# Reading a minibinder interface, one substitution at a time

An aspartate sits amid acidic neighbours on a helix of our target, a DUF4440 domain-containing protein. The site extends from this helix to nearby strands and loops, and facing it is an 89-residue minibinder. Every structure and binding effect here is inferred by computation rather than observed.

Target: MTLPDTLSTSEIDELEDRRYAAMVDADLDALEELLSDDVRYAHSNASVDSKASYLELLRNGTLVYHNLEHTTEAVVSRPGVVIVGGTMSGSIHMNGAAKTLNSRVAAVWVAEGERWRLLAFQPTPLPS

Starting binder: EITIYGLNLTRKERMEKMRRKAGWKIKRKKRLMKRLRKLIKEISKASGGNKKLVEKLEKRLKEVEESGDVSKMQDFIAFLAELLRKLKK

Predicted starting complex, target first:
Amino acid sequence: MTLPDTLSTSEIDELEDRRYAAMVDADLDALEELLSDDVRYAHSNASVDSKASYLELLRNGTLVYHNLEHTTEAVVSRPGVVIVGGTMSGSIHMNGAAKTLNSRVAAVWVAEGERWRLLAFQPTPLPS
Amino acid sequence: EITIYGLNLTRKERMEKMRRKAGWKIKRKKRLMKRLRKLIKEISKASGGNKKLVEKLEKRLKEVEESGDVSKMQDFIAFLAELLRKLKK
């Protein structure tokens, strides 16, 4: 089986659904598979985590996602790269403090070997 | 070099999406409980095996599990994370 150069609409929707579910579940095994080793994961407060530091926040409970909703507004595809533009909202705990999320987001997926993995995530908080 | 505005799923794809989301929700409580148990083990280690502390946490773990309440499980995770951070200072 040859790895496709891009993802279909339903394939990218499935990857996004799987990633968001894994975040709420703190499913570190799923996130290990879904995140590139080189991922740049930005948060709404402008902080940036690596794969290892992001997974540690979830593992140790510093970051807890209570619920997340996401939408896809646009998908831009190139050979080996898919950029998903959409929204993300929900509630979390960070460092013991309750917070809400409401952002327009970009997620960049890349083909790496036999898998597609998230390489970059960037939220921009929406005006309250 | 394709730009697609909006995500347009067929009826079949929407039904498949609903089914997979339901499957993940069923597993959520189990994964949260596994995570709570791991955090309590880390706290036991960090506290030098403080038996009274661990017994109190295990009692609350059982109460949270019996409640079946995802929000209580998530709140307990946040509490345990805070406690563990203080113990490791």
């Amino acid at each position: 089986m040859t790895l496709p150069d891009t993802l279909s609409t339903s394939e990218i929707d499935e990857l996004e659904d799987r990633r968001y579910a894994a975040m709420v579940d703190a499913d570190l095994d799923a996130l290990e598979e879904l995140l590139s080793d080189d991922v740049r994961y930005a948060h709404s407060n402008a902080s940036v985590d690596s794969k290892a530091s992001y997974l540690e926040l979830l593992r140790n409970g510093t970051l807890v996602y209570h619920n997340l909703e996401h939408t896809t507004e646009a998908v831009v595809s190139r050979p080996g790269v898919v950029i998903v533009g959409g929204t993300m909202s929900g509630s979390i705990h960070m460092n013991g403090a309750a917070k809400t999320l409401n952002s327009r987001v970009a997620a960049v997926w890349v083909a790496e070997g036999e898998r597609w993995r998230l390489l970059a995530f960037q939220p921009t908080p929406l005006p309250s | 070099e394709i730009t697609i505005y909006g995500l347009n799923l067929t009826r079949k794809e929407r039904m498949e999406k609903m089914r997979r989301k339901a499957g993940w929700k069923i597993k959520r409580k189990k994964r949260l409980m596994k995570r709570l148990r791991k955090l309590i083990k880390e706290i036991s280690k960090a506290s030098g095996g403080n038996k009274k502390l661990v017994e109190k946490l295990e009692k609350r773990l059982k109460e949270v599990e019996e409640s079946g309440d995802v929000s209580k499980m998530q709140d307990f995770i946040a509490f345990l994370a805070e406690l563990l951070r203080k113990l490791k200072k």

That aspartate is the target's Asp17. Each step makes one substitution in the baseline, meaning the best binder so far.

## Step 1: R31T

Q: Is R31T, in the binder's first helix, a predicted upgrade?

A: No, more of a sidegrade. Arg31 rests against target Asp25 and Asp27 and forms a salt bridge with the latter. Threonine touches both without the bridge, suggesting that this charge pair is dispensable. The baseline keeps arginine.

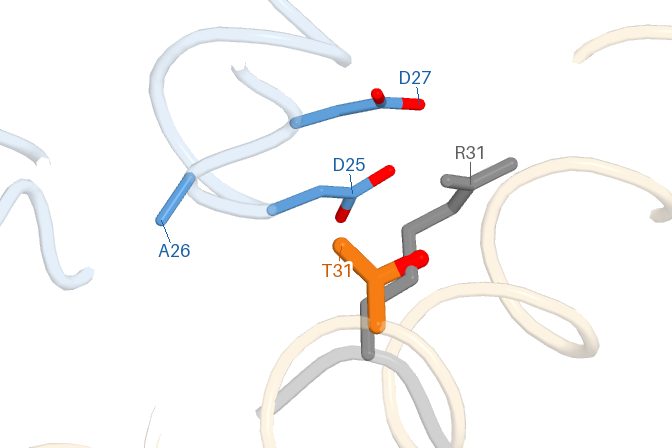
R31T near target Asp25 and Asp27, with the old side chain gray, the new one orange and target residues blue. The close-ups each come from a single predicted structure, whose polar contacts are dashed; the text follows the consensus of the predictions, so the two can differ.

## Step 2: A78V

Q: True or false: A78V, in the third helix, is expected to outperform the baseline.

A: True, it is. Ala78 touches target His93, while valine also reaches target Val64. Its branched hydrocarbon side chain plausibly fills space that alanine leaves open. We carry A78V forward.

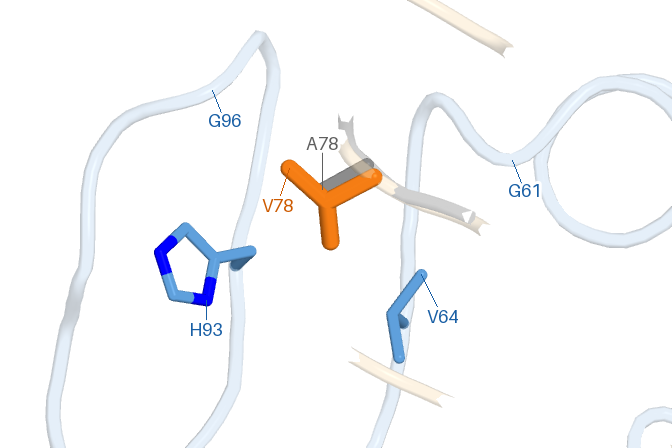
A78V beside target Val64 and His93.

## Step 3: L7Y

Q: Is L7Y, in the loop after the binder's first strand, likely to strengthen binding?

A: No, the prediction is neutral. Leu7 lies against target Thr72, which tyrosine only grazes. Binder Tyr5 gains contact with target Thr9, perhaps compensating. Leucine stays.

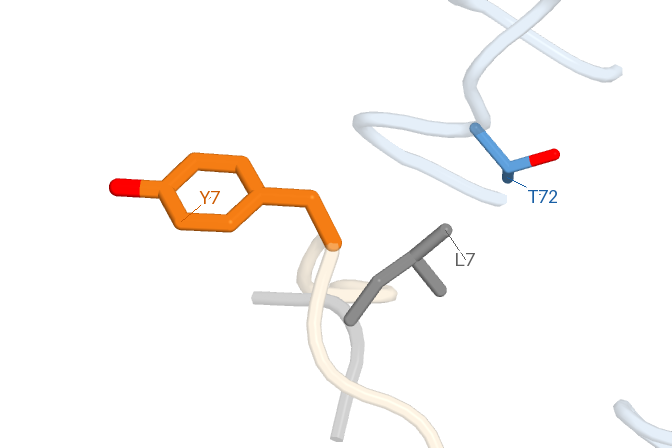
L7Y near target Thr72, with the old binder laid onto the new pose.

## Step 4: R20E

Q: Is the R20E variant, altered in the first helix, predicted to bind more strongly?

A: No, it appears to bind more weakly. Arg20 forms salt bridges with target Asp13 and Asp17 and leans on target Glu14. Glutamate would bring negative charge to this acidic patch, so repulsion is a reasonable inference, although the variant cannot be placed reliably. We keep arginine.

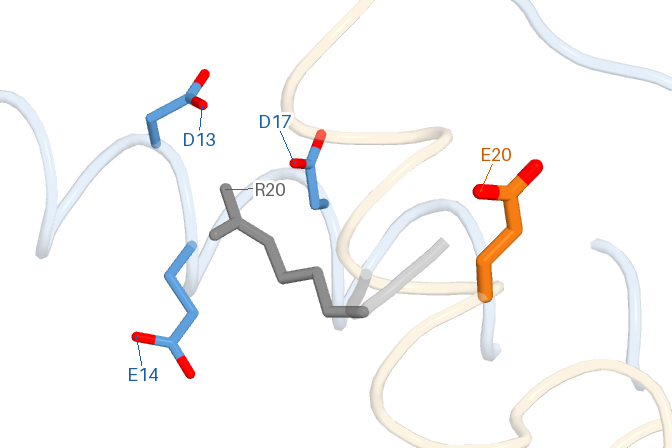
R20E laid onto the earlier design's pose, near target Asp13, Glu14 and Asp17.

## Step 5: R28Y

Q: Is R28Y, two turns along that helix, an upgrade?

A: No, a large predicted downgrade. Arg28 sits against target Val24 and Asp25, pairing its charge with the aspartate. Tyrosine is neutral and less flexible, and either property might matter, but the variant's position is too uncertain to tell. Arginine remains.

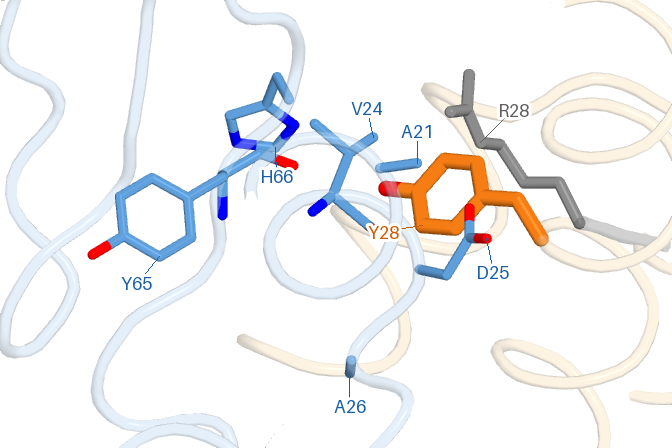
R28Y laid onto the earlier design's pose, near target Val24 and Asp25.

## Step 6: R20H

Q: True or false: R20H would outperform the baseline in modelled binding.

A: False, it would underperform. No dependable arrangement of the complex emerges. Histidine is shorter than arginine and mostly uncharged, so it probably cannot replace the bridges to target Asp13 and Asp17. Like the glutamate result, this suggests a need for positive charge, and Arg20 stays.

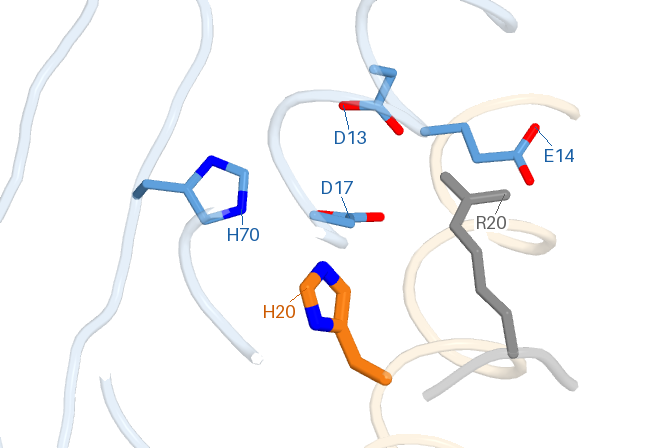
R20H laid onto the earlier design's pose, near target Asp13, Asp17 and His70.

## Step 7: W24Y

Q: Is W24Y, in the first helix, likely to strengthen binding?

A: Yes, the prediction says so. Both rings lie against target Asp17, Arg18 and Ala21. Elsewhere, binder Glu1 gains a salt bridge to target Arg78, and binder Glu82 meets target Gly96. The smaller ring may let the binder settle better, though the unchanged local contacts offer no explanation. W24Y joins the baseline.

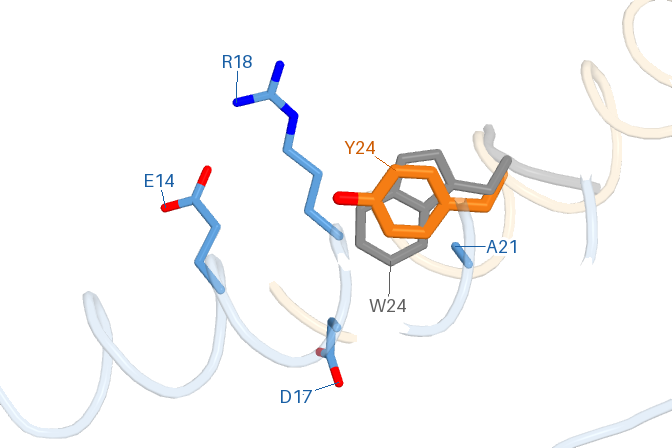
W24Y beside target Asp17, Arg18 and Ala21.

## Step 8: K17N

Q: Is the K17N variant, also altered in the first helix, predicted to bind more strongly?

A: No, it appears weaker. Binder Lys17 forms salt bridges with target Asp13 and Asp17, which the short, neutral asparagine scarcely reaches. The binder's strand also rearranges its backbone pairing, and its Glu1 loses target Arg78. Lost charge pairing is the simplest reading. We keep lysine.

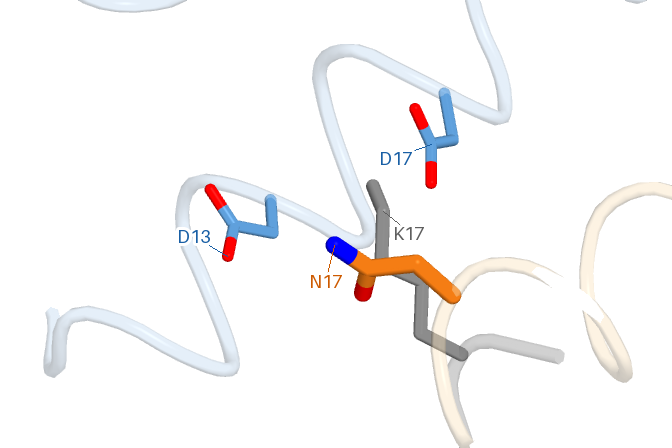
K17N beside target Asp13 and Asp17.

## Step 9: A81H

Q: Is A81H, in the third helix, an upgrade?

A: Yes, a predicted upgrade. Ala81 touches Gly61 in a target loop. Histidine keeps that contact, reaches target Asn60 and hydrogen-bonds to its backbone. Binder Gln74 gains a bond to the backbone of target Val24, while binder Arg35 and Leu39 release target Arg59 and Asn60, respectively. The gains apparently outweigh the losses, and we adopt A81H.

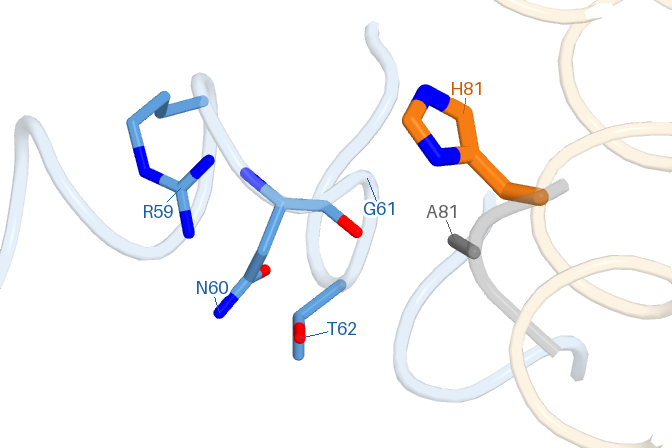
A81H beside target Asn60 and Gly61.

## Step 10: I2P

Q: True or false: I2P, in the first strand, is expected to outperform the baseline.

A: False, the two tie. Proline retains isoleucine's backbone hydrogen bond with target Ser77; although it has no amide hydrogen to donate, its carbonyl can still accept one. Binder Leu7 adds a backbone bond to target Thr9 without evident benefit. Isoleucine stays.

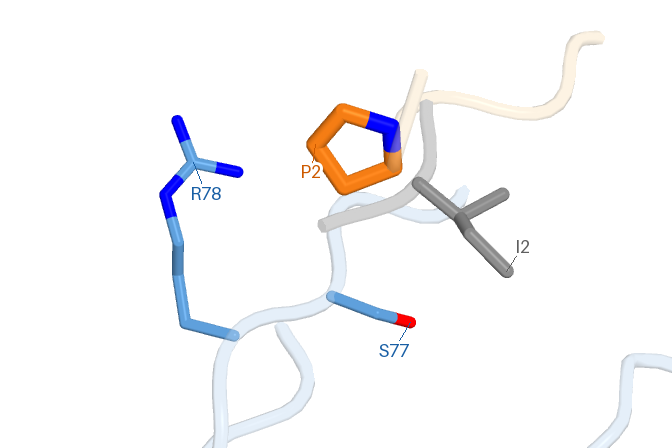
I2P beside target Ser77 and Arg78.

## Step 11: V78Q

Q: Is V78Q, back in the third helix, likely to strengthen binding?

A: No, it is predicted to weaken it greatly. Valine nestles against target Val64 and His93, whereas the longer, polar glutamine only brushes them. Binder Ile2 and Ile4 also lose their backbone bonds to target Ser77 and Val75, so a poor local fit may disturb distant contacts. Valine remains.

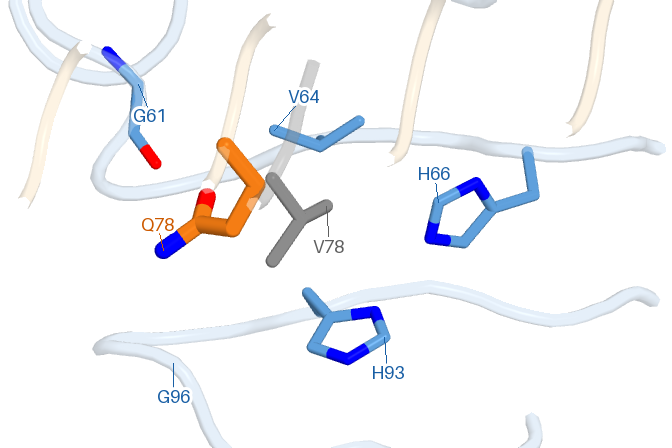
V78Q among target Gly61, Val64, His93 and Gly96.

## Step 12: L9I

Q: Is the L9I variant, altered in the loop before the first helix, predicted to bind more strongly?

A: No, it appears far weaker. Leu9 rests on target Ser10, but isoleucine finds no lasting contact. The binder's strand also slips: backbone bonds from its Ile2, Ile4 and Gly6 vanish, and its Thr3 and Tyr5 take over target Val75 and Glu73. Branching nearer the backbone may reshape the loop and shift the strand. We keep leucine.

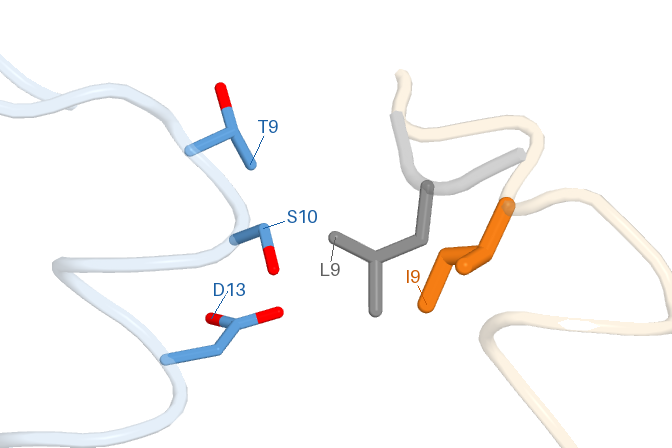
L9I near target Thr9, Ser10 and Asp13.

## Step 13: V78T

Q: Is V78T an upgrade?

A: No, a computed downgrade. Threonine resembles valine with a hydroxyl replacing a methyl. It still touches target His93 and adds a hydrogen bond to target His66, but loses target Val64. Alanine and glutamine also lack firm contact with Val64, suggesting that this nonpolar packing is valine's advantage. The baseline stands.

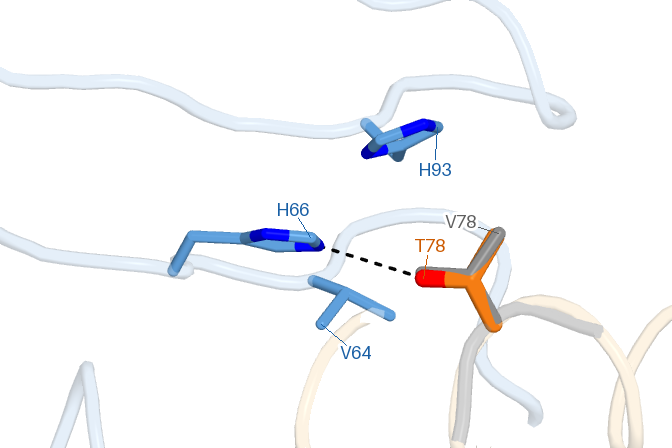
V78T beside target Val64, His66 and His93.

## Step 14: T3I

Q: True or false: T3I, in the first strand, would outperform the baseline.

A: False, a tie is predicted. Both side chains lie against target Val76, and both have the branching that suits strands, which may make them interchangeable here. Threonine stays.

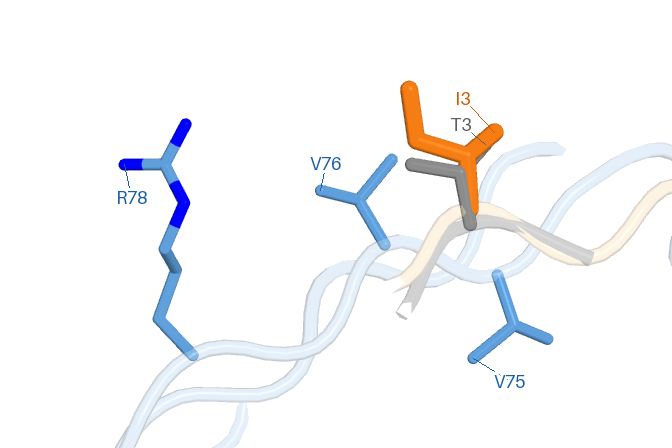
T3I beside target Val75, Val76 and Arg78.

## Step 15: R85Y

Q: Is R85Y, late in the third helix, likely to strengthen binding?

A: No, modelled binding weakens sharply. Arg85 only skims target Asn60, Gly61 and Thr62, and tyrosine has no consistent partner. Binder Gln74 trades a bond to the backbone of target Val24 for one to that of His66. These modest changes do not explain so large a loss. We keep arginine.

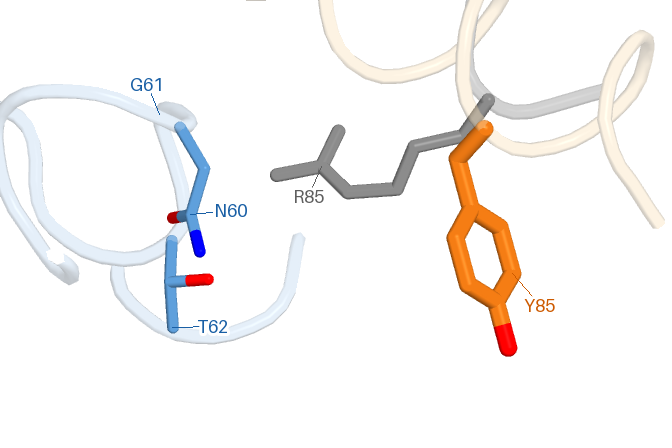
R85Y near target Asn60, Gly61 and Thr62.

## Step 16: H81G

Q: Is the H81G variant, altered one turn earlier, predicted to bind more strongly?

A: Yes, it appears stronger. Glycine gives up histidine's hydrogen bond and hardly meets target Asn60 and Gly61, and binder Gln74 loses its bond to target Val24. In the first helix, however, binder Arg31 and Lys34 gain salt bridges to target Asp25 and Asp29, respectively, and binder Leu32 settles against Asp25. Removing the side chain may allow a better overall seating. We carry H81G forward.

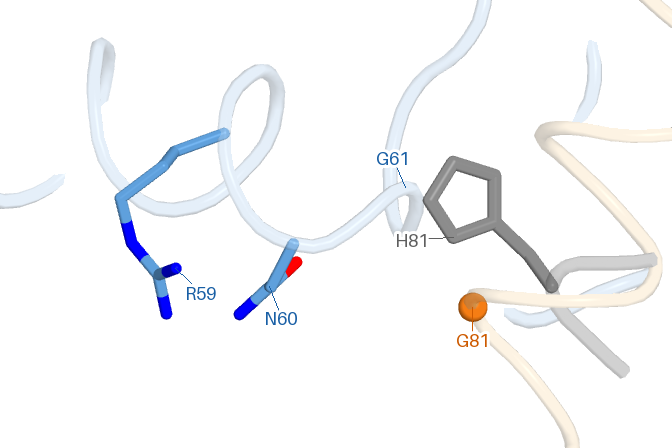
H81G near target Arg59, Asn60 and Gly61.

## A78V, W24Y and A81G together

The best design combines A78V, W24Y and A81G, the last reached by way of histidine. Its predicted binding is far better than the starting binder's, and its interface is modelled with confidence.

Final binder: EITIYGLNLTRKERMEKMRRKAGYKIKRKKRLMKRLRKLIKEISKASGGNKKLVEKLEKRLKEVEESGDVSKMQDFIVFLGELLRKLKK

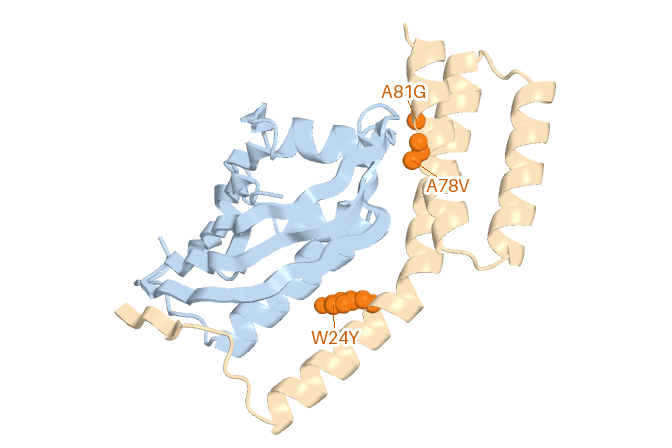
The whole final complex, with the target pale blue, the binder pale orange and side chains that differ from the start as orange spheres.

## What this target wants

The predictions favor long, positive side chains facing the target's acidic helix: binder Lys17 and Arg20 against target Asp13 and Asp17, and binder Arg28 against target Asp25. Between them, at binder position 24, tyrosine is preferred to tryptophan.

In the binder's third helix, they favor compact, nonpolar Val78 against target Val64 and His93. Glycine does best at position 81, and arginine beats tyrosine at 85, although local contacts explain neither preference. Near the binder's other end, they favor Leu9 on target Ser10, with backbone pairing along target Glu73, Val75 and Ser77. Binder positions 2, 3, 7 and 31 tolerate the substitutions tried.

By these predictions, a binder should avoid losing positive charge at 17, 20 or 28, and avoid polar side chains at 78, tyrosine at 85 and isoleucine at 9.